A minibinder against a GatB/YqeY domain-containing protein

The surface that the binder covers on this GatB/YqeY domain-containing protein from Anaerolineae is mostly helical. It combines nonpolar methionine and isoleucine side chains with lysines, which offer both a charged tip and a hydrocarbon stem. All structures and binding effects described here are computed, and none is measured.

Target sequence: MSVKDTLEAALKQAMRDKDEMKRNSLRLALSTMKLAEVDAGKELDDLAVFALLQKEIKTKEETIAEAIKGGRNEMAASLQPEIDFLKEFLPKELSDSELSDLVKLAIQETGAQTIKEMGKVMKIAIDKAAGQASNDRISKIVKEILTTEK

Starting binder, 63 residues: QPITMEGWSPEDAAEYAAAVLGVREEDARAVYEEMVRESGGRVDLDRFEEKLEELLRRLERRR

Co-folded model of the target and the binder:
């Protein structure tokens, strides 16, 4: 059962429960995925679905940070449950230690020595992480290792 | 301590941008090549990312 199938089932449940927050969050996520499938000309695999969910979460986190800066604490508080809900569809998050080890393996496999090879490292690291870490989190560790090693 | 993109190929820049920011490779390549032309070859990674984030905002506003 794919992650997309799980999201669709959750939408049906949210409609039965009349849970407006969950329903709206799932409709937006599934709509975004459908647009990405049209653009790609094929169905998204689970890895692509995870990436889209993590991007949506990042956008909401940035919105929360801006709202707090602007004194709009109620707006920030209303977004946190949406983030928490979307995270339920992601696999268990890797620890910092686990992610660091994973990134080191990706660097080793690519032979990367400098940051200009980061794109190659990222492709492998994202694949190894299998949705257990956001691209932002992975990229910070890759940058750290590739710039410190030099 | 800015990271310079001296010695990066357009392909390196495009792959980086796609992986980190989710920008299409062809868009990132075009931005990078223009920045190299304008600066005489000196492009900072922070400036490149900033330009790409501006591009992404413009594309989102059109939708």
């Amino acid at each position: 059962m794919s992650v997309k199938d799980t999201l669709e089932a959750a939408l049906k449940q949210a409609m039965r429960d009349k849970d407006e927050m969950k329903r709206n969050s799932l409709r937006l996520a599934l709509s975004t995925m459908k647009l990405a499938e049209v653009d790609a000309g094929k169905e998204l695999d689970d890895l692509a679905v995870f990436a889209l969910l993590q991007k949506e979460i990042k956008t909401k986190e940035e919105t929360i940070a801006e709202a707090i800066k602007g004194g709009r604490n109620e707006m920030a508080a209303s977004l946190q449950p949406e983030i928490d809900f979307l995270k339920e569809f992601l696999p268990k998050e890797l620890s910092d230690s686990e992610l660091s080890d994973l990134v080191k393996l990706a660097i080793q496999e690519t032979g990367a020595q400098t940051i200009k090879e980061m794109g190659k490292v990222m492709k492998i690291a994202i694949d190894k992480a299998a949705g257990q870490a956001s691209n932002d989190r992975i990229s910070k560790i890759v940058k750290e290792i590739l710039t410190t090693e030099k | 301590q800015p990271i310079t993109m001296e010695g990066w190929s357009p392909e390196d820049a495009a792959e980086y941008a796609a992986a980190v920011l989710g920008v299409r490779e062809e868009d990132a390549r075009a931005v990078y090549e223009e920045m190299v032309r304008e600066s005489g070859g000196r492009v900072d990674l922070d400036r490149f990312e900033e330009k790409l984030e501006e591009l992404l905002r413009r594309l989102e506003r059109r939708r």

At the start, binder loop residues I3, G7 and W8 meet the target loop at I115 and K116. On the binder's first helix, D12 lies against target K116, while Y16, A19 and V20 cover target M118 and M122. Target K143 forms a hydrogen bond with binder Y16 and a salt bridge with E49 of the binder's third helix. Every swap below is in the binder.

1. Variant M5I+D12E+L45F, assessed against the target, gives a predicted loss in affinity. Beforehand, binder M5 has no steady partner, D12 rests on target K116, and L45 grazes target I115. The variant cannot be placed reliably on the target, so its contacts offer no explanation, and no single swap can be blamed.

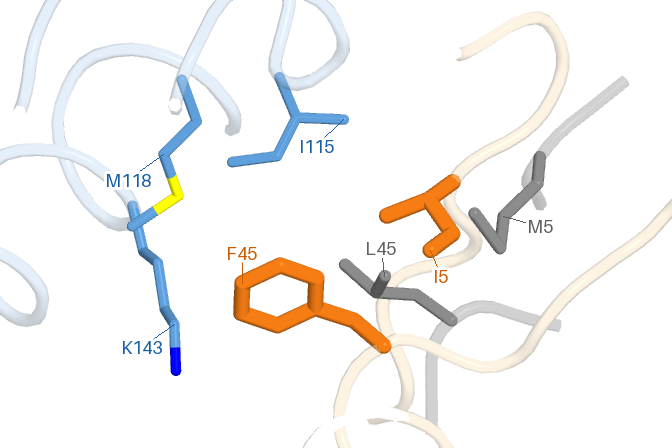
Swaps L45F and M5I with target I115, M118 and K143, showing old side chains in gray, new ones in orange and target residues in blue. Dashes in these pictures mark polar contacts in a single prediction; the text counts only contacts that most of the models share.

2. In comparison to the running best, still the starting design, the binder carrying D12P shows a loss of predicted affinity. The aspartate lies against target K116, whereas the proline variant has no well-defined binding position. Proline lacks a backbone amide hydrogen and may disturb the first helix as well as that contact.

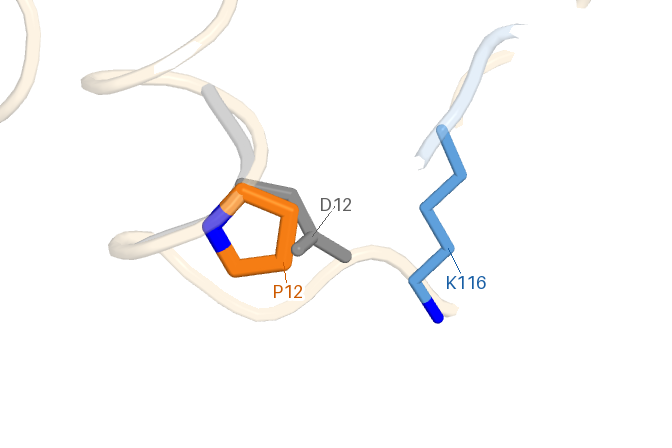
Swap D12P beside target K116.

3. For D12W+Y16W, the computed consequence for complex formation is a loss. The original first-helix residues touch target K116, M118 and K143, with the tyrosine hydrogen bonding to the last. Two bulky indole rings may be hard to accommodate here, although no dependable model of the complex emerges to confirm it.

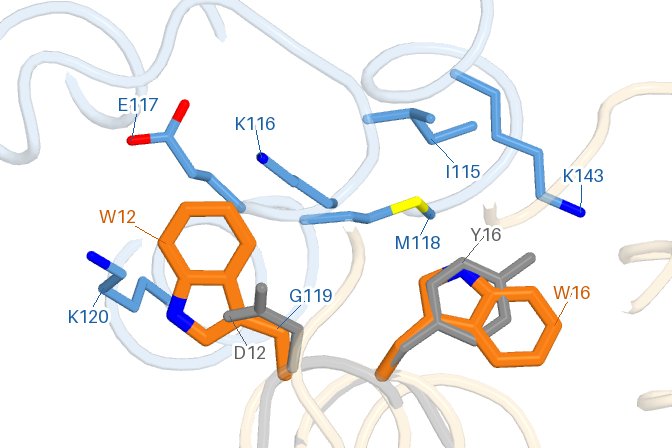
Swaps Y16W and D12W laid onto the earlier design's pose, near target K116, M118 and K143.

4. Variant E15R+A19D, modelled against the target, shows essentially no change in affinity. Binder position 15 gives up its faint contacts, and position 19 moves from target M122 to G119. The whole binder shifts, gaining salt bridges from its D12 and E60 to target K116 and K55, respectively, but losing the hydrogen bond to target K143. These effects may cancel, and the starting design stays.

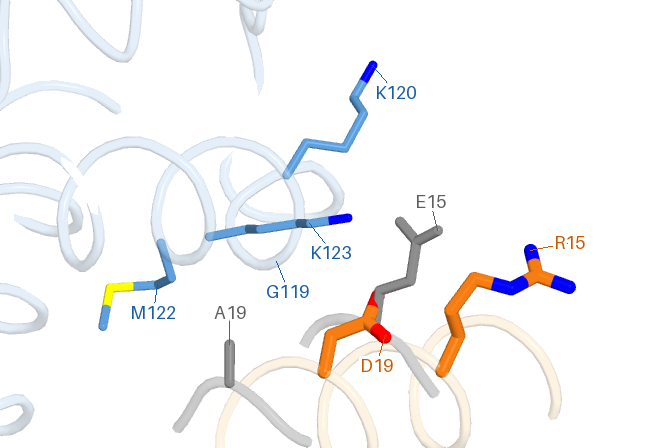
Swaps A19D and E15R with target G119, K120, M122 and K123.

5. Compared with the running best, the binder carrying P2E+E15R+L52Y is predicted to lose affinity. Binder P2 and L52 have no steady target contacts, and E15 only brushes target G119, K120 and K123. No reliable arrangement is found after the swaps. Arginine near two lysines could be unfavorable, but variant 4 tolerates it, so the cause remains open.

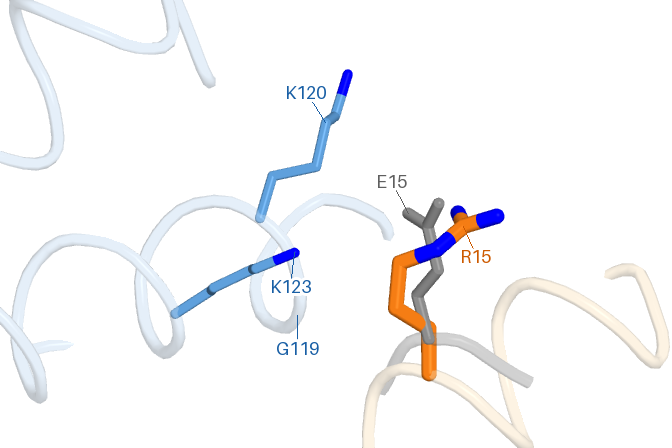
Swap E15R with target G119, K120 and K123.

6. For L45M, the predicted effect on complex formation is a gain. Where leucine on the third helix only grazes target I115, methionine settles against target K143, plausibly because its unbranched, flexible chain reaches farther. Binder I3 moves from target I115 to K143, binder E15 meets target G119, and binder V20 replaces A19 against target M122. Although binder Y16 loses its hydrogen bond, this variant becomes the running best.

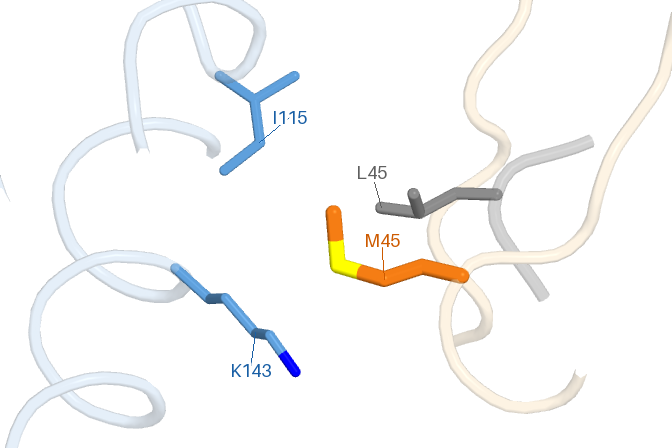
Swap L45M with target I115 and K143.

7. Variant E53Y+E60Q, set against the target, leaves computed affinity about the same. In the running best, these third-helix glutamates form salt bridges with target K58 and K55, though binder E53 also sits near the like-charged target E62. Tyrosine instead lies against target K58 and E62, and glutamine against target T59. New packing and reduced repulsion may offset the lost bridges. Neither swap is kept.

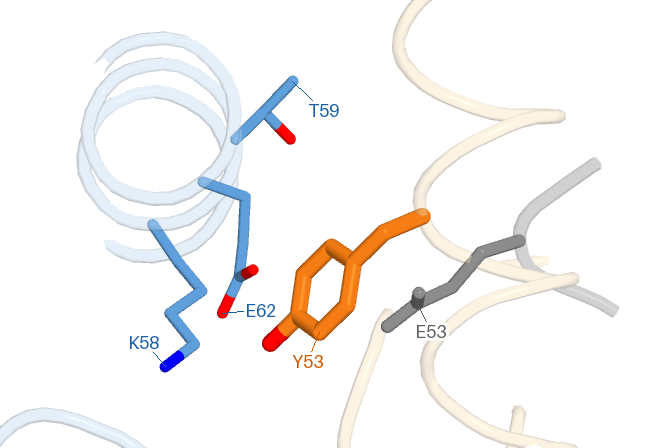
Swap E53Y with target K58, T59 and E62.

8. Relative to the running best, the binder carrying I3L+E49A+R63D shows a loss of modelled affinity. Before the swaps, binder I3 touches target K143 and T147, binder E49 pairs with target K143, and binder R63 rests on target L35. Removing the glutamate's charge is a plausible cause, but the variant's placement is uncertain and the three effects cannot be separated.

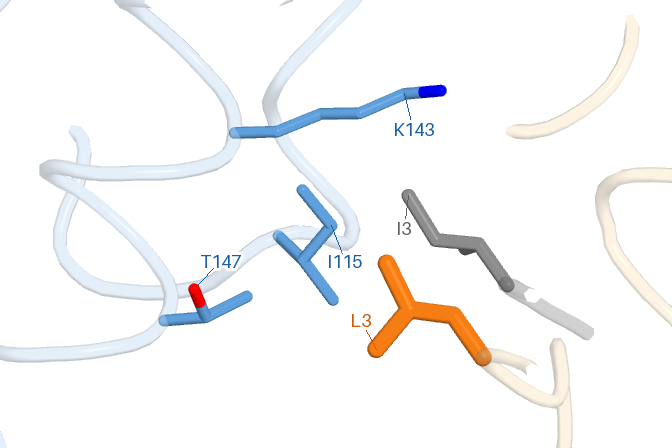
Swap I3L with target I115, K143 and T147.

9. With V20H+L56V+R62A, the expected consequence for binding is a gain. Histidine retains valine's contact with target M122 and its backbone hydrogen bond to target N135, while adding packing against target N135 and S139 and a hydrogen bond to target D136. A polar ring seems well suited to this border between nonpolar and polar surface. Binder W8 and M45 also reach target M118, and binder Y16 reaches target M122. Binder position 56 still skims target K55, and position 62 remains without a partner. All three swaps enter the running best, their shares unresolved by this comparison.

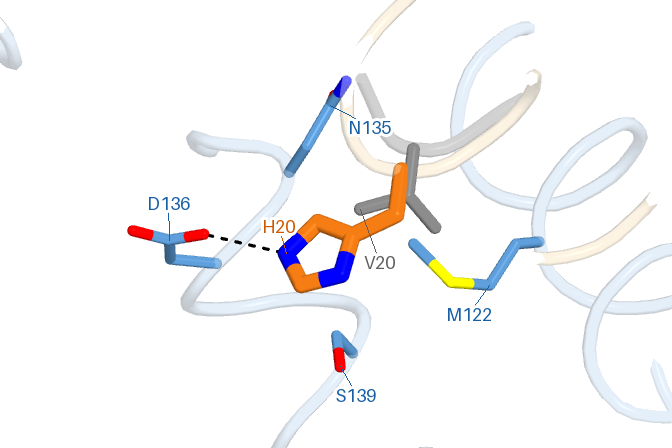
Swap V20H with target M122, N135, D136 and S139.

10. Variant E50Q+L52A, assessed against the target, gives a predicted gain in affinity. Neither third-helix position touches the target steadily, before or after. Elsewhere, binder W8 loses contact with target M118, and binder R63 with target L35, so the contacts do not explain the improvement. Both swaps are carried forward.

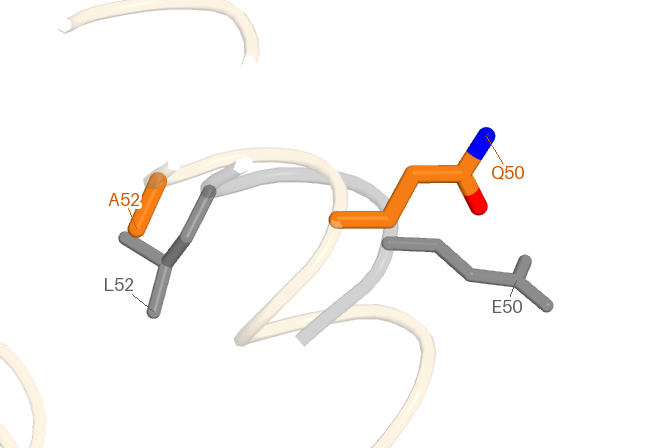
Swaps E50Q and L52A, with no target residue close enough to be drawn.

11. In comparison to the running best, the binder carrying E60L shows no appreciable change in predicted affinity. A salt bridge to target K55 gives way to packing against target T32. Target D39 loses its bridge to binder R63 but meets binder R24, and binder E53 no longer sits close to target E62. The exchange appears roughly even, and the glutamate stays.

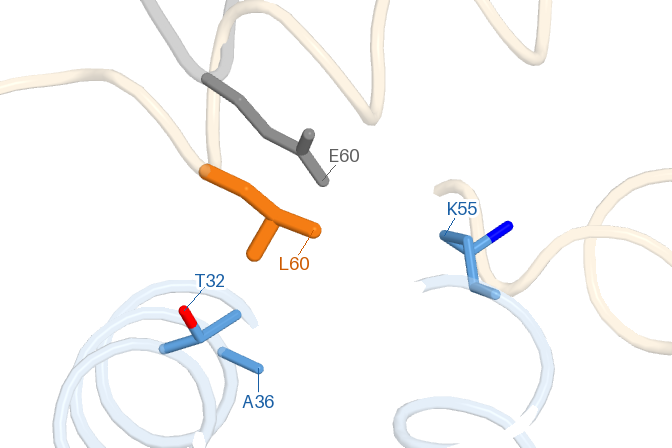
Swap E60L with target T32, A36 and K55.

12. For G7S+Y16F+E60Q, the computed effect on complex formation is a large loss. The contacts hardly account for it: serine keeps the backbone hydrogen bond to target K116, phenylalanine still covers target M118 and M122, and only the bridge to target K55 fades to a light touch. Since variants 7 and 11 tolerate losing that bridge, suspicion falls on the other swaps. The loop may need glycine's backbone freedom, or the tyrosine hydroxyl may play an unseen role.

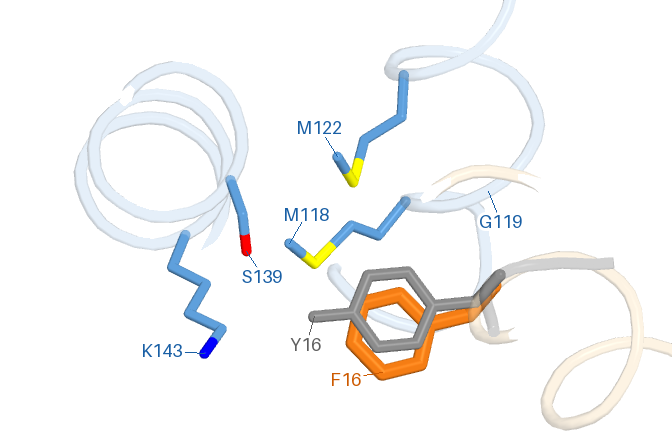
Swap Y16F with target M118, M122, S139 and K143.

13. Variant E53D, modelled against the target, has about the same affinity as the running best. The shorter side chain loses the salt bridge to target K58 and stays near the negative charge of target E62. This suggests that the bridge contributes little, as is common for ion pairs exposed to water. The swap is not retained.

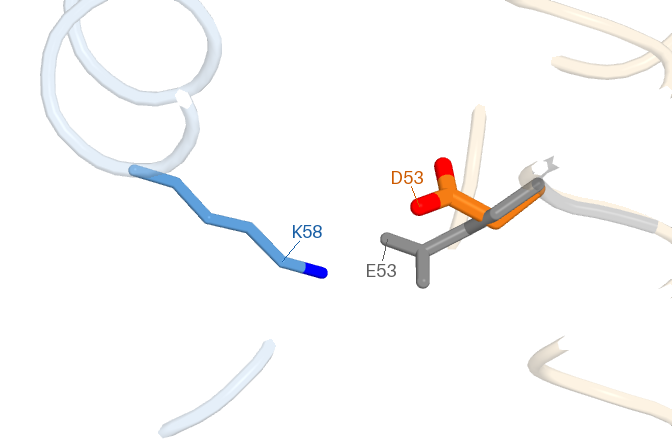
Swap D for E at binder position 53, beside target K58.

14. Compared with the running best, the binder carrying W8Y+A19V shows a large loss of predicted affinity. Binder W8 ordinarily rests on target I115 and K116, and binder A19 makes a backbone hydrogen bond to target N135. The variant finds no convincing position. A smaller ring could weaken the loop contact, or branched valine could strain the first helix.

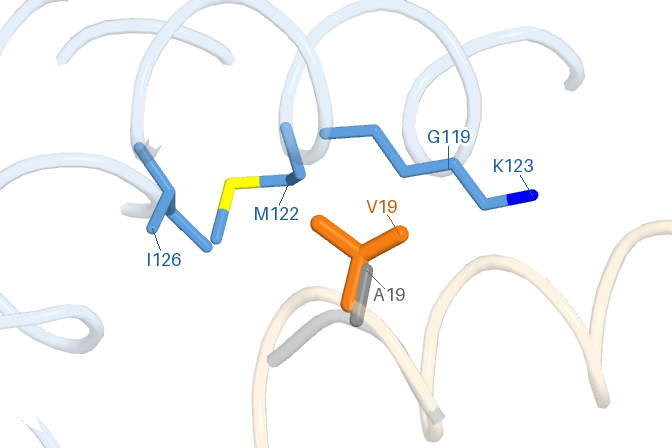
Swap A19V laid onto the earlier design's pose, near target G119, M122, K123 and I126.

15. For W8Y alone, the predicted consequence for complex formation is a large loss. Again no trustworthy complex emerges, so this swap could account for the preceding result without A19V. The broad indole of tryptophan probably covers target I115 and the stem of target K116 in a way that tyrosine's single ring cannot.

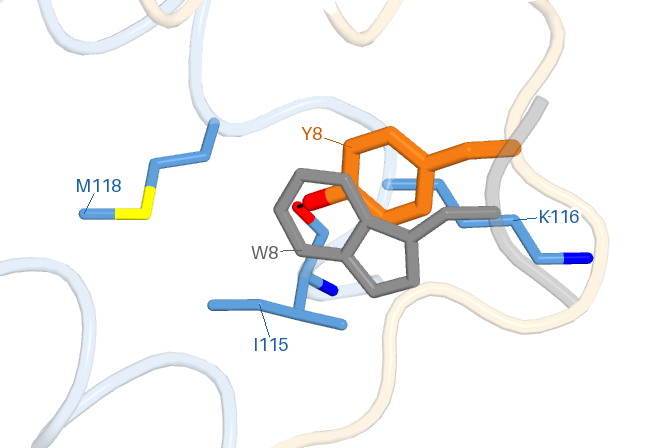
Swap W8Y with target I115, K116 and M118.

16. Variant D12E+H20V+V56R, set against the target, gives a large loss in computed affinity. Valine still touches target M122 and S139 but lacks histidine's hydrogen bonds to target N135 and D136. Binder E12 makes fuller contact with target K116, while R56 loses the light touch on target K55. Binder Y16 trades target M122 for a hydrogen bond to target K143. The missing histidine is a likely contributor, though three swaps act together.

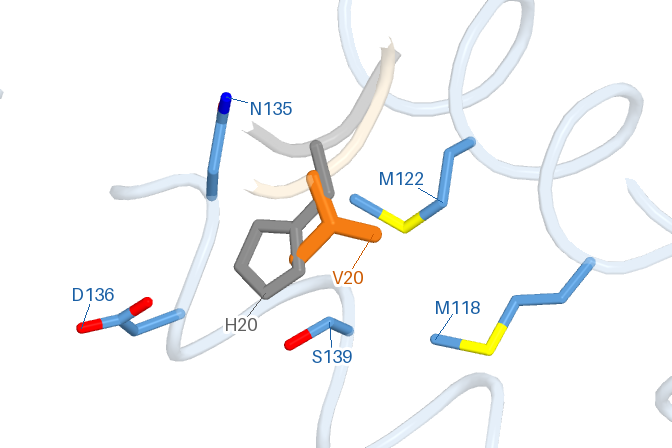
Swap H20V with target M118, M122, N135, D136 and S139.

17. Relative to the running best, the binder carrying only H20V shows a large loss of predicted affinity. Contact with target M122 and the backbone bond to target N135 survive. Packing against target N135 and S139 disappears, as does the hydrogen bond to target D136, and binder Y16 leaves target M122. This isolates the value of histidine and suggests that it drives much of the gain in variant 9.

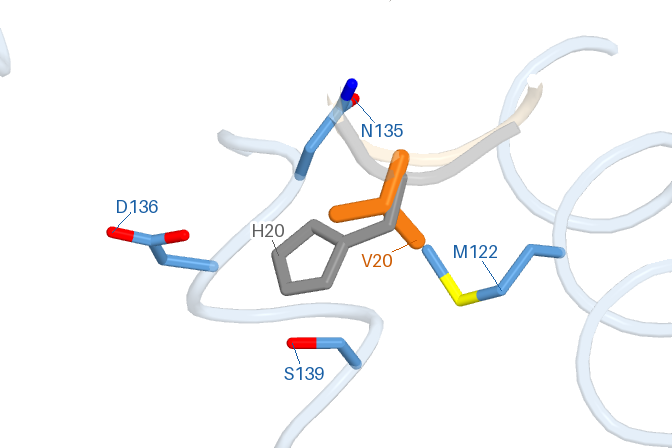
Swap H20V with target M122, N135, D136 and S139.

The overall best is variant 10, which carries V20H+L45M+E50Q+L52A+L56V+R62A relative to the start. It is predicted to bind far better than the starting design, and its interface is modelled with confidence.

Final binder: QPITMEGWSPEDAAEYAAAHLGVREEDARAVYEEMVRESGGRVDMDRFEQKAEELVRRLERAR

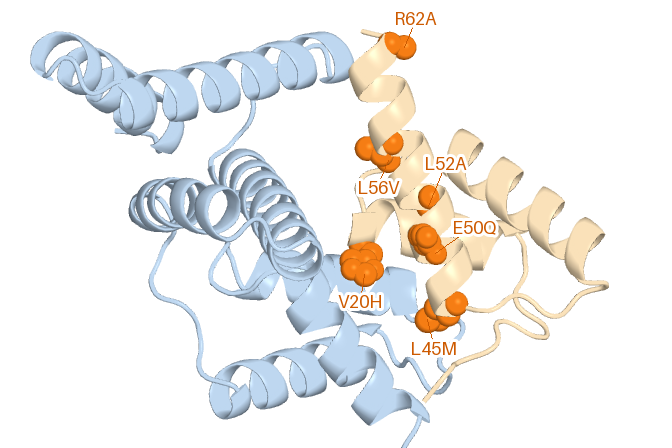
The whole final complex, with the target pale blue, the binder pale orange and side chains that differ from the start as orange spheres.

The predictions favor a binder that covers target I115, M118 and M122 and hydrogen bonds to the polar residues beside them. Single swaps support three choices: a broad tryptophan ring at binder position 8, against target I115 and K116; a polar histidine ring at position 20, reaching target N135, D136 and S139; and a flexible methionine at position 45, against target I115, M118 and K143. Binder G7 and Y16 are worth preserving, as are I3 and E49, although the evidence comes only from combined swaps. Binder Q50 and A52 are favored as a pair, for no evident interfacial reason.

Around this center, binder E15 pairs with target K123, binder D46 and E49 with target K143, and binder R57 and R63 with target E62 and D39, respectively. The salt bridges from binder positions 53 and 60 appear dispensable. What the predictions most clearly disfavor is proline at binder position 12, the smaller tyrosine ring at position 8, and a small nonpolar valine in place of histidine at position 20.